# An antibody Fv against a bacterial PH domain

The surface this binder covers centres on a stretch of the target where lysines are interspersed with greasy side chains. The stretch runs along a strand, through a short loop and into another strand, with the target's amino terminus nearby. The target is a PH domain-containing protein from Eubacteriales, and the sequence used may be just one domain of it.

Target sequence: MGAQYVKEFNADLGELSLLAGGKHWKRFHASKIIKFQRTTGIKKILFFSKPVERIEVHVQGEDAPYIIEKGIIKDDFQWIVDVLKRFAEKNKVPFNE

Starting Fv: VH: QVQLVQSGAEVKKPGSSVKVSCKASGGSISDFAISWVRQAPGQGLEWMGWIVPDFDATNYAQKFQGRVIITADESSNTAYMELNSLKSEDTAVYYCAKVPWYTWEDSGSSSGNAFDIWGQGTMVTVSS VL: DIVLTQTPLSLPVSLGDQASISCRSSQSLDDSDLDIELHWYLQKPGQSPKLLIYKVSNRASGVPDRFSGSGSGTDFTLKISRVEAEDLGVYFCSQVTSSGRYTFGAGTKLELK

Co-folded model of the target and the binder:
């Protein structure tokens, strides 16, 4: 499990908070969020494959995106998608599928 | 855009071991494979092995089986290659290289199992 | 393991020439269900290799259209329609099969006459 995998999140007005890797919450104003990138389907690397459902959160100044992945985060994944789409729409952040 | 940055050059005595690191940025190593390829001075490219961290899988070239250990530390986003029982003929530049992942949506535009991004290389010199 | 044989090993050219590099495999790389995993890399002097052509004929991002790849079975070719100075270096072909084992050709050095 990489340090950038999200275990909990909160989306409130113009602020996204993520609990990833460590024990401390990180908070990002929407203006620091470059995009959300959703991925659904079958992930393939070399000759290995598995199902994937995730949203990547790309943040200014971060070397790697934060990863919200079904099966790691406990919340219902469709609910997470709906919440983040609404947050992105309200804050003018691209949400790519 | 993924980048791979490797540890610095090393000088080693015969019989010792070397461990070269390969740190990824711009993506998670859980999302791709890391392959190790070496190049002796004036020579061609020689594949050593790979790791697929997300599947906890490794594969090694027969020549290096038993001497090479490839690992990954997902929390530091870093892969490692350790080569044991070094000989003078192990003097080479050691590269890490990325094999991308994709979904079925991207399959037609995918580079497949090519090495799309390479590290800068690490010179390992084995001399008495 | 599959052996890749590149010819020529050295290819002296003048700028503006056409260039053609051959890569032959010890076994057919054809697969009825999968794309052929025959790739080309360019290593410029003092640099890491960079992906040039993937899956026989597809140019990697930023690669000019003067580069083209072709072939099937055991015979593969990389062509440069008009060699430029930035094209000089060593070209390697590479393959991987379902075994997950990679091999490289010995390289072809493209150099000025």
């Amino acid at each position: 499990m990489g340090a950038q995998y999200v275990k909990e999140f909160n989306a409130d007005l113009g602020e996204l908070s993520l609990l990833a890797g460590g024990k401390h919450w990180k908070r990002f104003h929407a203006s620091k969020i470059i995009k959300f990138q959703r991925t659904t389907g079958i992930k393939k690397i070399l000759f290995f494959s598995k199902p994937v459902e995730r949203i990547e959160v790309h943040v200014q100044g971060e070397d790697a995106p934060y990863i919200i992945e079904k099966g790691i985060i406990k919340d219902d994944f469709q609910w997470i998608v709906d919440v983040l789409k609404r947050f992105a729409e309200k804050n003018k952040v691209p949400f790519n599928e | 855009q993924v980048q791979l940055v490797q540890s610095g050059a090393e000088v080693k005595k015969p019989g010792s071991s070397v461990k070269v690191s390969c740190k990824a940025s711009g993506g998670s190593i859980s999302d791709f494979a890391i392959s190790w390829v070496r190049q002796a001075p004036g020579q061609g490219l020689e594949w050593m092995g790979w790791i697929v961290p997300d599947f906890d899988a490794t594969n090694y070239a027969q020549k290096f089986q038993g001497r090479v250990i490839i690992t990954a530390d997902e929390s530091s986003n870093t892969a490692y290659m350790e080569l044991n029982s070094l000989k003078s003929e192990d003097t080479a530049v050691y590269y890490c290289a990325k094999v991308p992942w994709y979904t079925w949506e991207d399959s037609g535009s995918s580079s497949g199992n090519a090495f799309d991004i390479w590290g800068q290389g690490t010179m390992v010199t084995v001399s008495s | 393991d599959i052996v890749l044989t590149q010819t020529p090993l050295s290819l002296p050219v003048s700028l503006g020439d056409q260039a053609s590099i051959s890569c032959r495999s010890s076994q057919s790389l054809d697969d009825s269900d999968l794309d052929i995993e025959l790739h080309w890399y360019l290593q410029k002097p003092g640099q890491s290799p960079k992906l040039l052509i993937y899956k026989v004929s597809n140019r990697a991002s930023g690669v000019p259209d003067r580069f083209s790849g072709s072939g099937s079975g055991t015979d593969f070719t990389l062509k440069i329609s008009r060699v430029e100075a930035e094209d000089l270096g060593v070209y390697f072909c590479s393959q991987v099969t379902s075994s997950g084992r990679y091999t490289f050709g010995a390289g072809t050095k493209l150099e000025l006459k």

All the structures and effects below are predictions from modelling, and none has been checked by experiment. Binder residues carry H: for the heavy chain or L: for the light chain, target residues have no prefix, and numbering is sequential along each chain. In each trial a script makes one substitution in the best design so far, called the incumbent, and the variant is compared with it.

## The heavy-chain loops

Trial 1. Incorporating glutamate in place of H:Thr103 is predicted to reduce affinity. The threonine, in CDR-H3, only grazes Thr39, Thr40, Ile42 and Val52 of the target. The variant yields no reliable model of the complex, so its contacts cannot be read. Those neighbours are all uncharged, and a carboxylate among them may give up water without finding a partner. The starting design remains the incumbent.

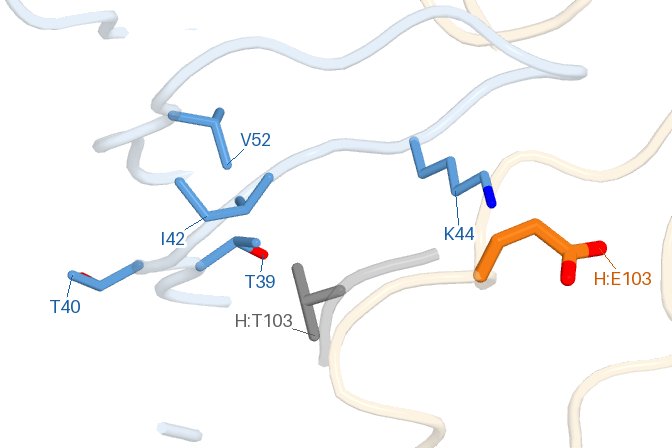
Glutamate in place of H:Thr103, laid onto the earlier pose near Thr39, Thr40, Ile42, Lys44 and Val52, with the old side chain gray, the new one orange and target residues blue. Each close-up shows one of several predicted models, with close polar atoms joined by dashes; the text counts only contacts that most of the models share.

Trial 2. There is reason to expect that alanine in place of H:Phe55 makes binding to the target weaker. In CDR-H2, the phenylalanine ring lies against Ile45, Phe48, Ser49 and Lys50, spanning both sides of the target's short loop. With alanine, the model cannot place the binder with confidence. A methyl group presumably covers too little of this surface, and the phenylalanine stays.

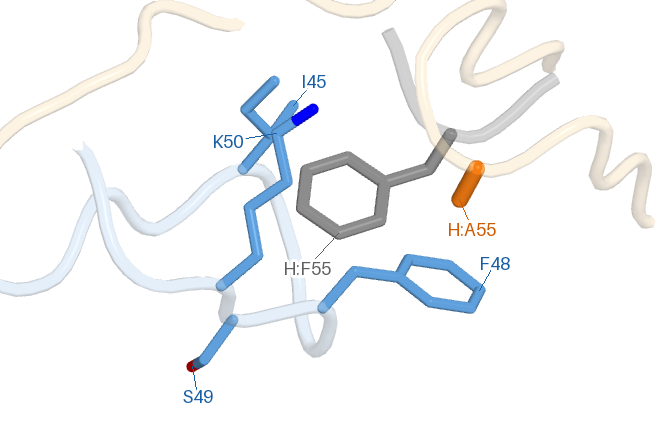
Alanine in place of H:Phe55, shown with Ile45, Phe48, Ser49 and Lys50.

Trial 3. With alanine in place of H:Gly27, the complex is predicted to form about as readily as before. This CDR-H1 glycine brushes Asp63, Ala64 and Pro65, whereas the alanine makes no lasting contact. Elsewhere, H:Ser28 comes to rest on Tyr5 and H:Trp104 on Lys44, with no net benefit. The position seems peripheral, and the incumbent is unchanged.

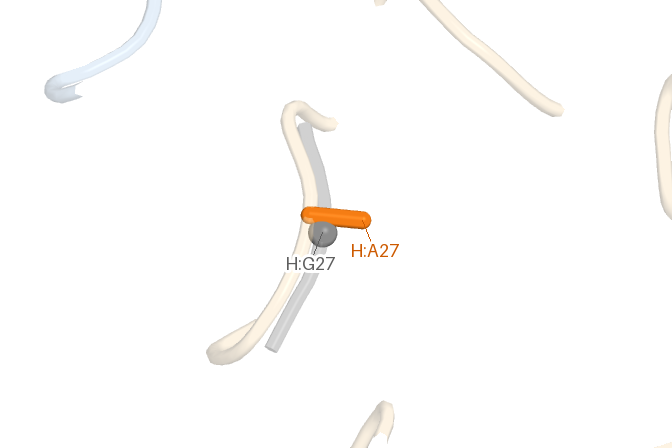
Alanine in place of H:Gly27, with the old binder laid onto the new pose and no target residue near enough to draw.

## Around Leu46, Phe47 and Tyr5

Trial 4. Let's talk about threonine in place of H:Asn113. In the prediction, it helps binding to the target. The asparagine, in CDR-H3, packs against Leu46 and hydrogen-bonds to its backbone. Threonine keeps the packing and loses the hydrogen bond, while L:Val96 gains contact with Phe47.

Leu46 and Phe47 make a hydrophobic tip on the target's loop. A compact side chain bearing a methyl group may suit that tip better than an amide, and may let the light chain approach. A hydrogen bond is not automatically worth keeping, since its partners could also bond to water. This variant becomes the incumbent.

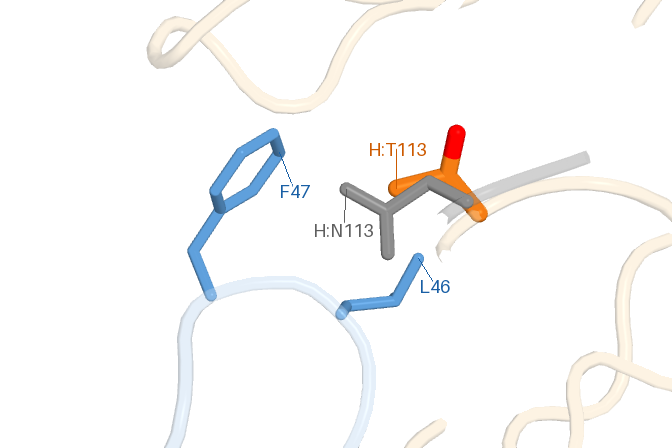
Threonine in place of H:Asn113, shown with Leu46 and Phe47.

Trial 5. The next mutant has histidine in place of H:Ser30, and its predicted target binding is enhanced. The serine, in CDR-H1, takes part in a backbone hydrogen bond with Lys43. Histidine instead lies against Tyr5, and H:Thr113 now reaches Phe47 as well. The imidazole offers a flat face to the tyrosine while staying polar enough for the edge of an interface, which plausibly contributes to the gain. The histidine joins H:Thr113 in the incumbent.

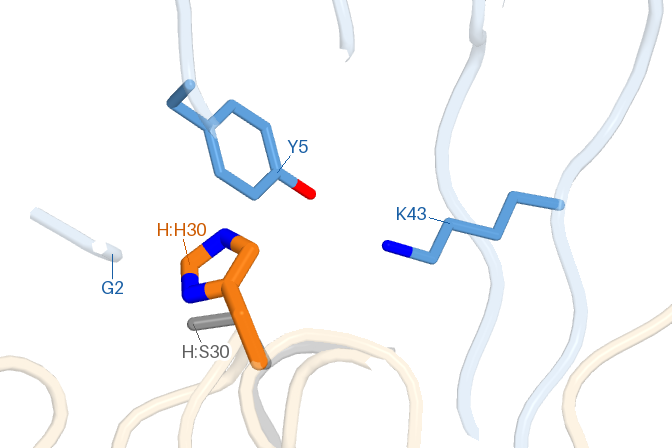
Histidine in place of H:Ser30, shown with Gly2, Tyr5 and Lys43.

Trial 6. Incorporating asparagine in place of L:Ser98 is not expected to alter affinity appreciably. At this CDR-L3 position, serine and asparagine alike only skim Phe47. One small polar group replaces another, and neither covers much of the ring. The substitution is not kept.

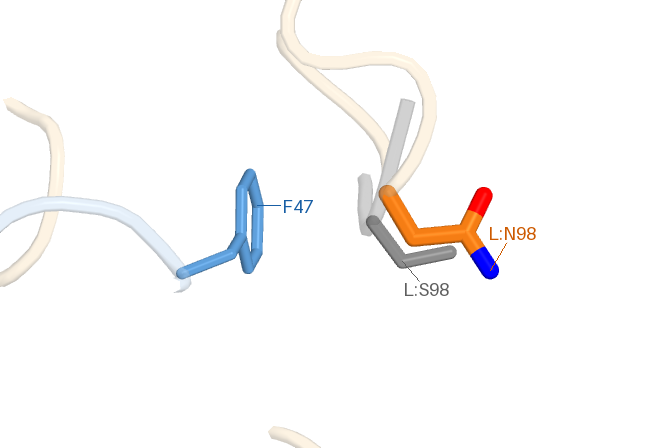
Asparagine in place of L:Ser98, shown with Phe47.

Trial 7. We can expect aspartate in place of L:Leu34 to make binding neither much stronger nor much weaker. The leucine, in CDR-L1, rests against Phe47, and the aspartate has no persistent contact with the target. Losing a hydrophobic contact at so little cost suggests that it lies on the rim, where a charge can remain in water. The incumbent keeps its leucine.

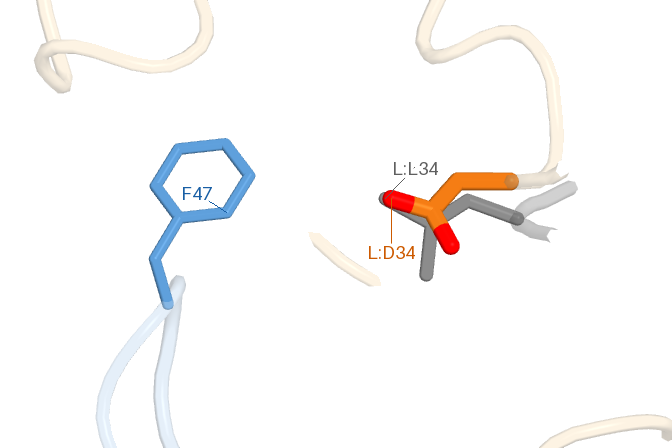
Aspartate in place of L:Leu34, shown with Phe47.

## CDR-H2 beside Lys50

Trial 8. Upon substitution of aspartate in place of H:Phe55, the modelled complex forms less readily. Of the ring's partners, only Phe48 remains, and the packing against Ile45, Ser49 and Lys50 is gone. The neighbouring H:Asp54 gains a backbone hydrogen bond with Lys50, but the new aspartate forms no salt bridge. As with alanine, the likely problem is lost coverage of a largely nonpolar surface. The substitution is discarded.

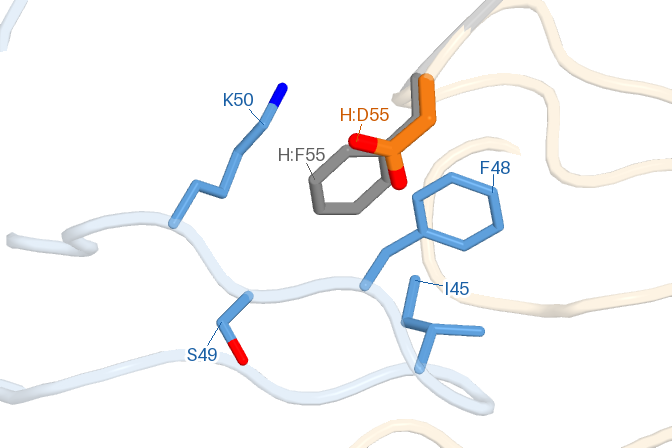
Aspartate in place of H:Phe55, shown with Ile45, Phe48, Ser49 and Lys50.

Trial 9. Consider serine in place of H:Asp54. It is predicted to hurt binding badly. The aspartate forms salt bridges with Lys43 and Lys50 and also packs against the latter. Serine is left with a backbone hydrogen bond to Lys50. A neutral hydroxyl cannot balance the lysines' charge, which probably explains the size of the loss. Compare the previous trial: an acid suits position 54 but not the position next door. H:Asp54 is retained.

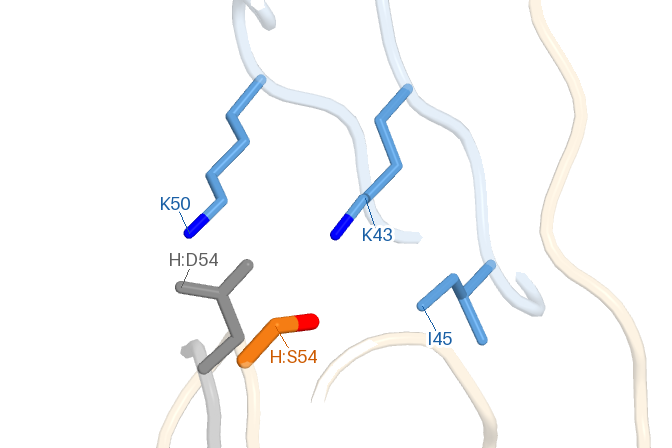
Serine in place of H:Asp54, shown with Lys43, Ile45 and Lys50.

## CDR-H3 along the strand

Trial 10. This mutant has glutamate in place of H:Thr103, now on the incumbent carrying H:His30 and H:Thr113; its computed target binding is greatly diminished. Threonine lightly touches Thr39 and Ile42, and glutamate does the same while also brushing Thr40. Elsewhere, H:Ala33 gains packing against Ile45.

These small changes do not account for so large a drop. An unpaired charge beside neutral residues remains a reasonable guess, and it fits both backgrounds in which glutamate has been tried. The threonine stays.

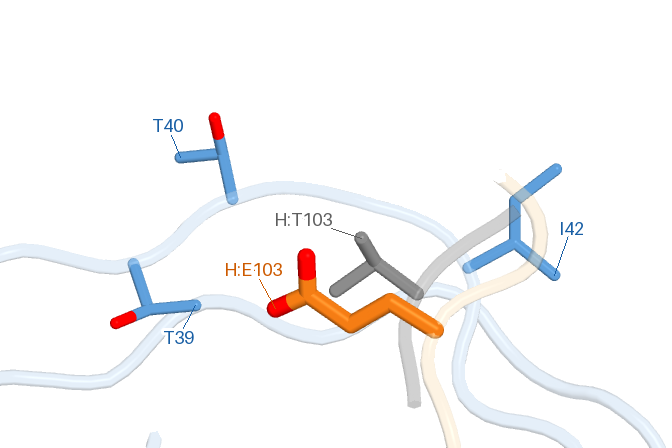
Glutamate in place of H:Thr103, shown with Thr39, Thr40 and Ile42.

Trial 11. Incorporating lysine in place of H:Trp101 is predicted to reduce affinity sharply. The indole lies against Thr39, Lys43 and Ile45. Lysine still reaches Lys43 and Ile45, but loses Thr39 and brings its positive charge close to Arg54. H:Trp104 also lets go of Lys44, and H:Asp54 gains a backbone hydrogen bond with Lys50 but sits near the like-charged Glu69.

An indole can cover the hydrocarbon stem of a target lysine without adding charge. Losing that broad face and introducing repulsion probably both matter, though this trial cannot separate them. The variant is dropped.

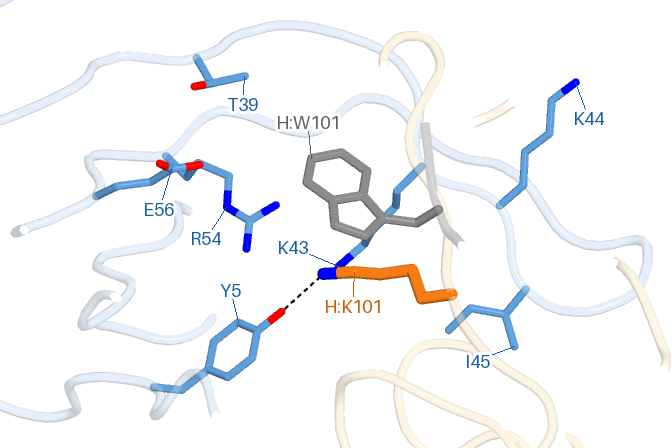
Lysine in place of H:Trp101, with target residues including Thr39, Lys43, Ile45 and Arg54.

Trial 12. There is reason to expect weaker binding with glutamine in place of H:Pro100. Proline makes only glancing contact with Lys44 and Ile45, and glutamine only with Ile45. Further off, H:His30 meets Ile72, H:Asp31 packs against Tyr5, and H:Asp54 again lies near Glu69. The direct contacts explain little. Proline restricts the backbone, so it may hold CDR-H3 in a shape that presents its neighbours to the target. It remains in the incumbent.

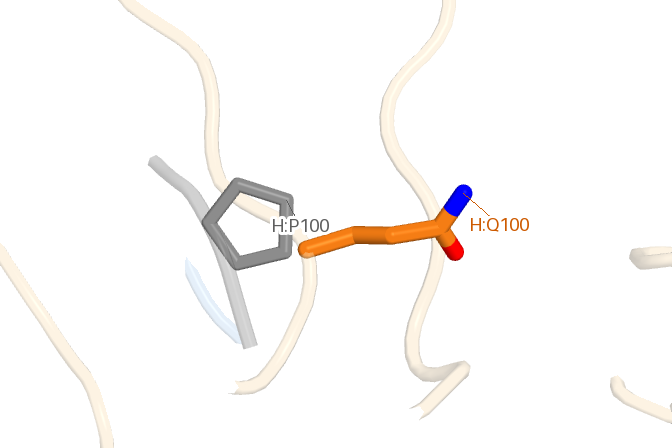
Glutamine in place of H:Pro100, with the old binder laid onto the new pose and no target residue within drawing range.

## Around Lys43 and Phe48

Trial 13. With asparagine in place of H:Asp31, the complex is predicted to form far less readily. This CDR-H1 aspartate makes salt bridges with Lys43 and Arg54 and a hydrogen bond with Tyr5. Asparagine exchanges these for hydrogen bonds to Lys43 and the backbone of Gly71. Because the two side chains are nearly the same size and shape, the result points to charge as the important property. The aspartate is kept.

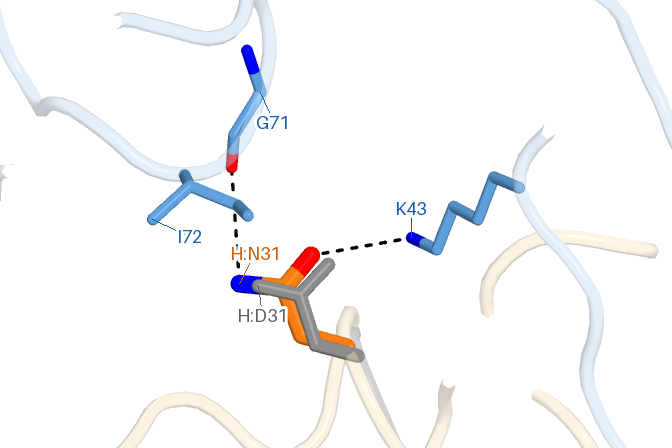
Asparagine in place of H:Asp31, with the old binder laid onto the new pose, shown with Lys43, Gly71 and Ile72.

Trial 14. Let's turn to leucine in place of H:Phe55. According to the model, it hurts binding severely. Leucine holds on to Phe48 but loses Ile45, Ser49 and Lys50. The changes also spread: H:Asp31 loses its salt bridge with Lys43, H:Ala33 moves from Leu46 to Ile45, and H:Trp104 leaves Lys44. New packing of H:His30 on Ile72 and H:Asp31 on Tyr5 does not compensate.

Hydrophobicity alone is evidently insufficient. Taken with alanine and aspartate, this suggests that the reach and flat shape of the ring help seat the whole binder. Phenylalanine stays.

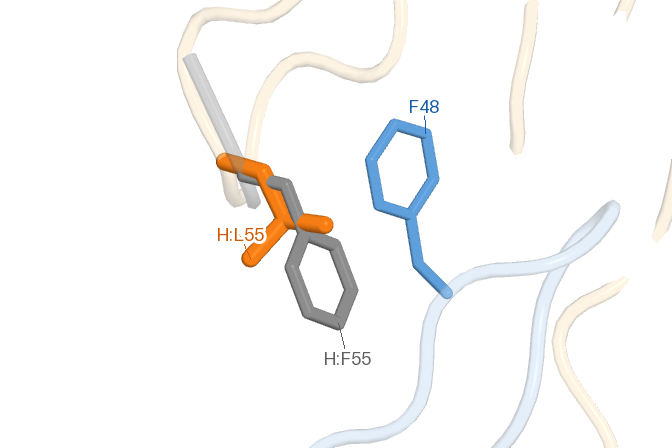
Leucine in place of H:Phe55, with the old binder laid onto the new pose, shown with Phe48.

## CDR-H3 at Ile42 and Leu46

Trial 15. This mutant carries leucine in place of H:Trp104, and its modelled target binding is enhanced. Tryptophan forms a backbone-to-backbone hydrogen bond with Ile42 and packs against Lys44. Leucine preserves these and adds packing against Ile42 itself, while H:Trp101 gains contact with Arg54. The smaller, branched side chain may fit between the isoleucine and the lysine's stem better than a rigid indole does. This variant becomes the incumbent.

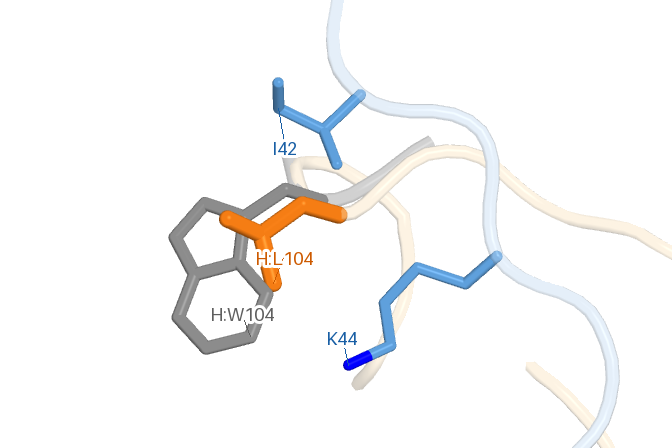
Leucine in place of H:Trp104, shown with Ile42 and Lys44.

Trial 16. Incorporating asparagine in place of H:Val99 is predicted to leave affinity about the same. Both side chains pack against Leu46, although L:Tyr102 loses its own contact with that residue in the variant. The position appears to tolerate a polar group of similar size, perhaps because other binder residues also surround Leu46. The valine is retained.

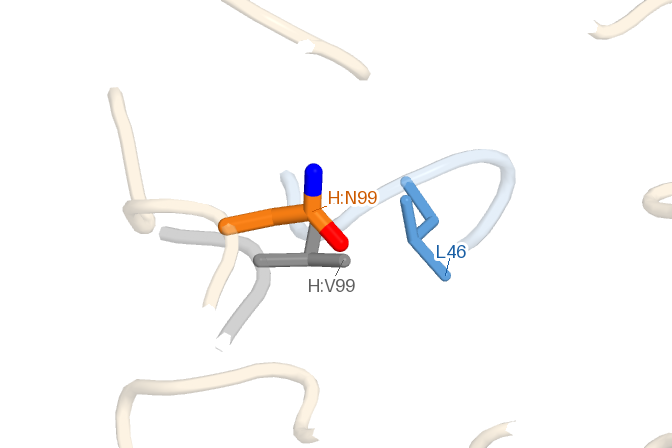
Asparagine in place of H:Val99, shown with Leu46.

## The whole interface

The best design overall is the one from trial 15, with histidine in place of H:Ser30, leucine in place of H:Trp104 and threonine in place of H:Asn113. It is predicted to bind far better than the starting design, although the model is only moderately confident of its interface.

Final Fv: VH: QVQLVQSGAEVKKPGSSVKVSCKASGGSIHDFAISWVRQAPGQGLEWMGWIVPDFDATNYAQKFQGRVIITADESSNTAYMELNSLKSEDTAVYYCAKVPWYTLEDSGSSSGTAFDIWGQGTMVTVSS VL: DIVLTQTPLSLPVSLGDQASISCRSSQSLDDSDLDIELHWYLQKPGQSPKLLIYKVSNRASGVPDRFSGSGSGTDFTLKISRVEAEDLGVYFCSQVTSSGRYTFGAGTKLELK

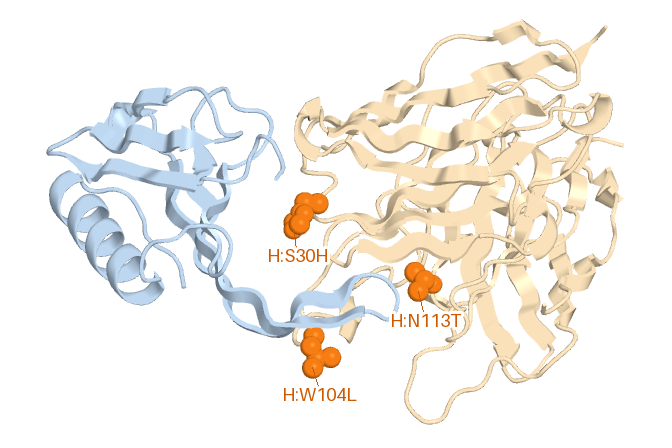
The whole final complex, with the target pale blue, the binder pale orange and the side chains that differ from the start as orange spheres.

The predictions favor a binder that answers this target's charge and its hydrophobic surface together. They call for acids at H:Asp31 and H:Asp54, facing Lys43, Lys50 and Arg54, and for aromatic rings at H:Phe55 and H:Trp101, on the surface around Ile45. CDR-H3 pairs with the target's backbone at Ile42 and Lys44, with proline preferred at H:Pro100 and a branched aliphatic side chain at H:Leu104. A compact threonine at H:Thr113 suits Leu46 and Phe47, and the ring of H:His30 suits Tyr5. H:Gly27, H:Val99, L:Leu34 and L:Ser98 tolerate the replacements tried.

The same predictions argue against neutralizing either acid, shrinking the ring of H:Phe55 to a nonaromatic side chain, placing a positive charge near Arg54, or putting glutamate beside Thr39 and Ile42. Negative charge is favored where it can pair directly with one of the target's basic side chains.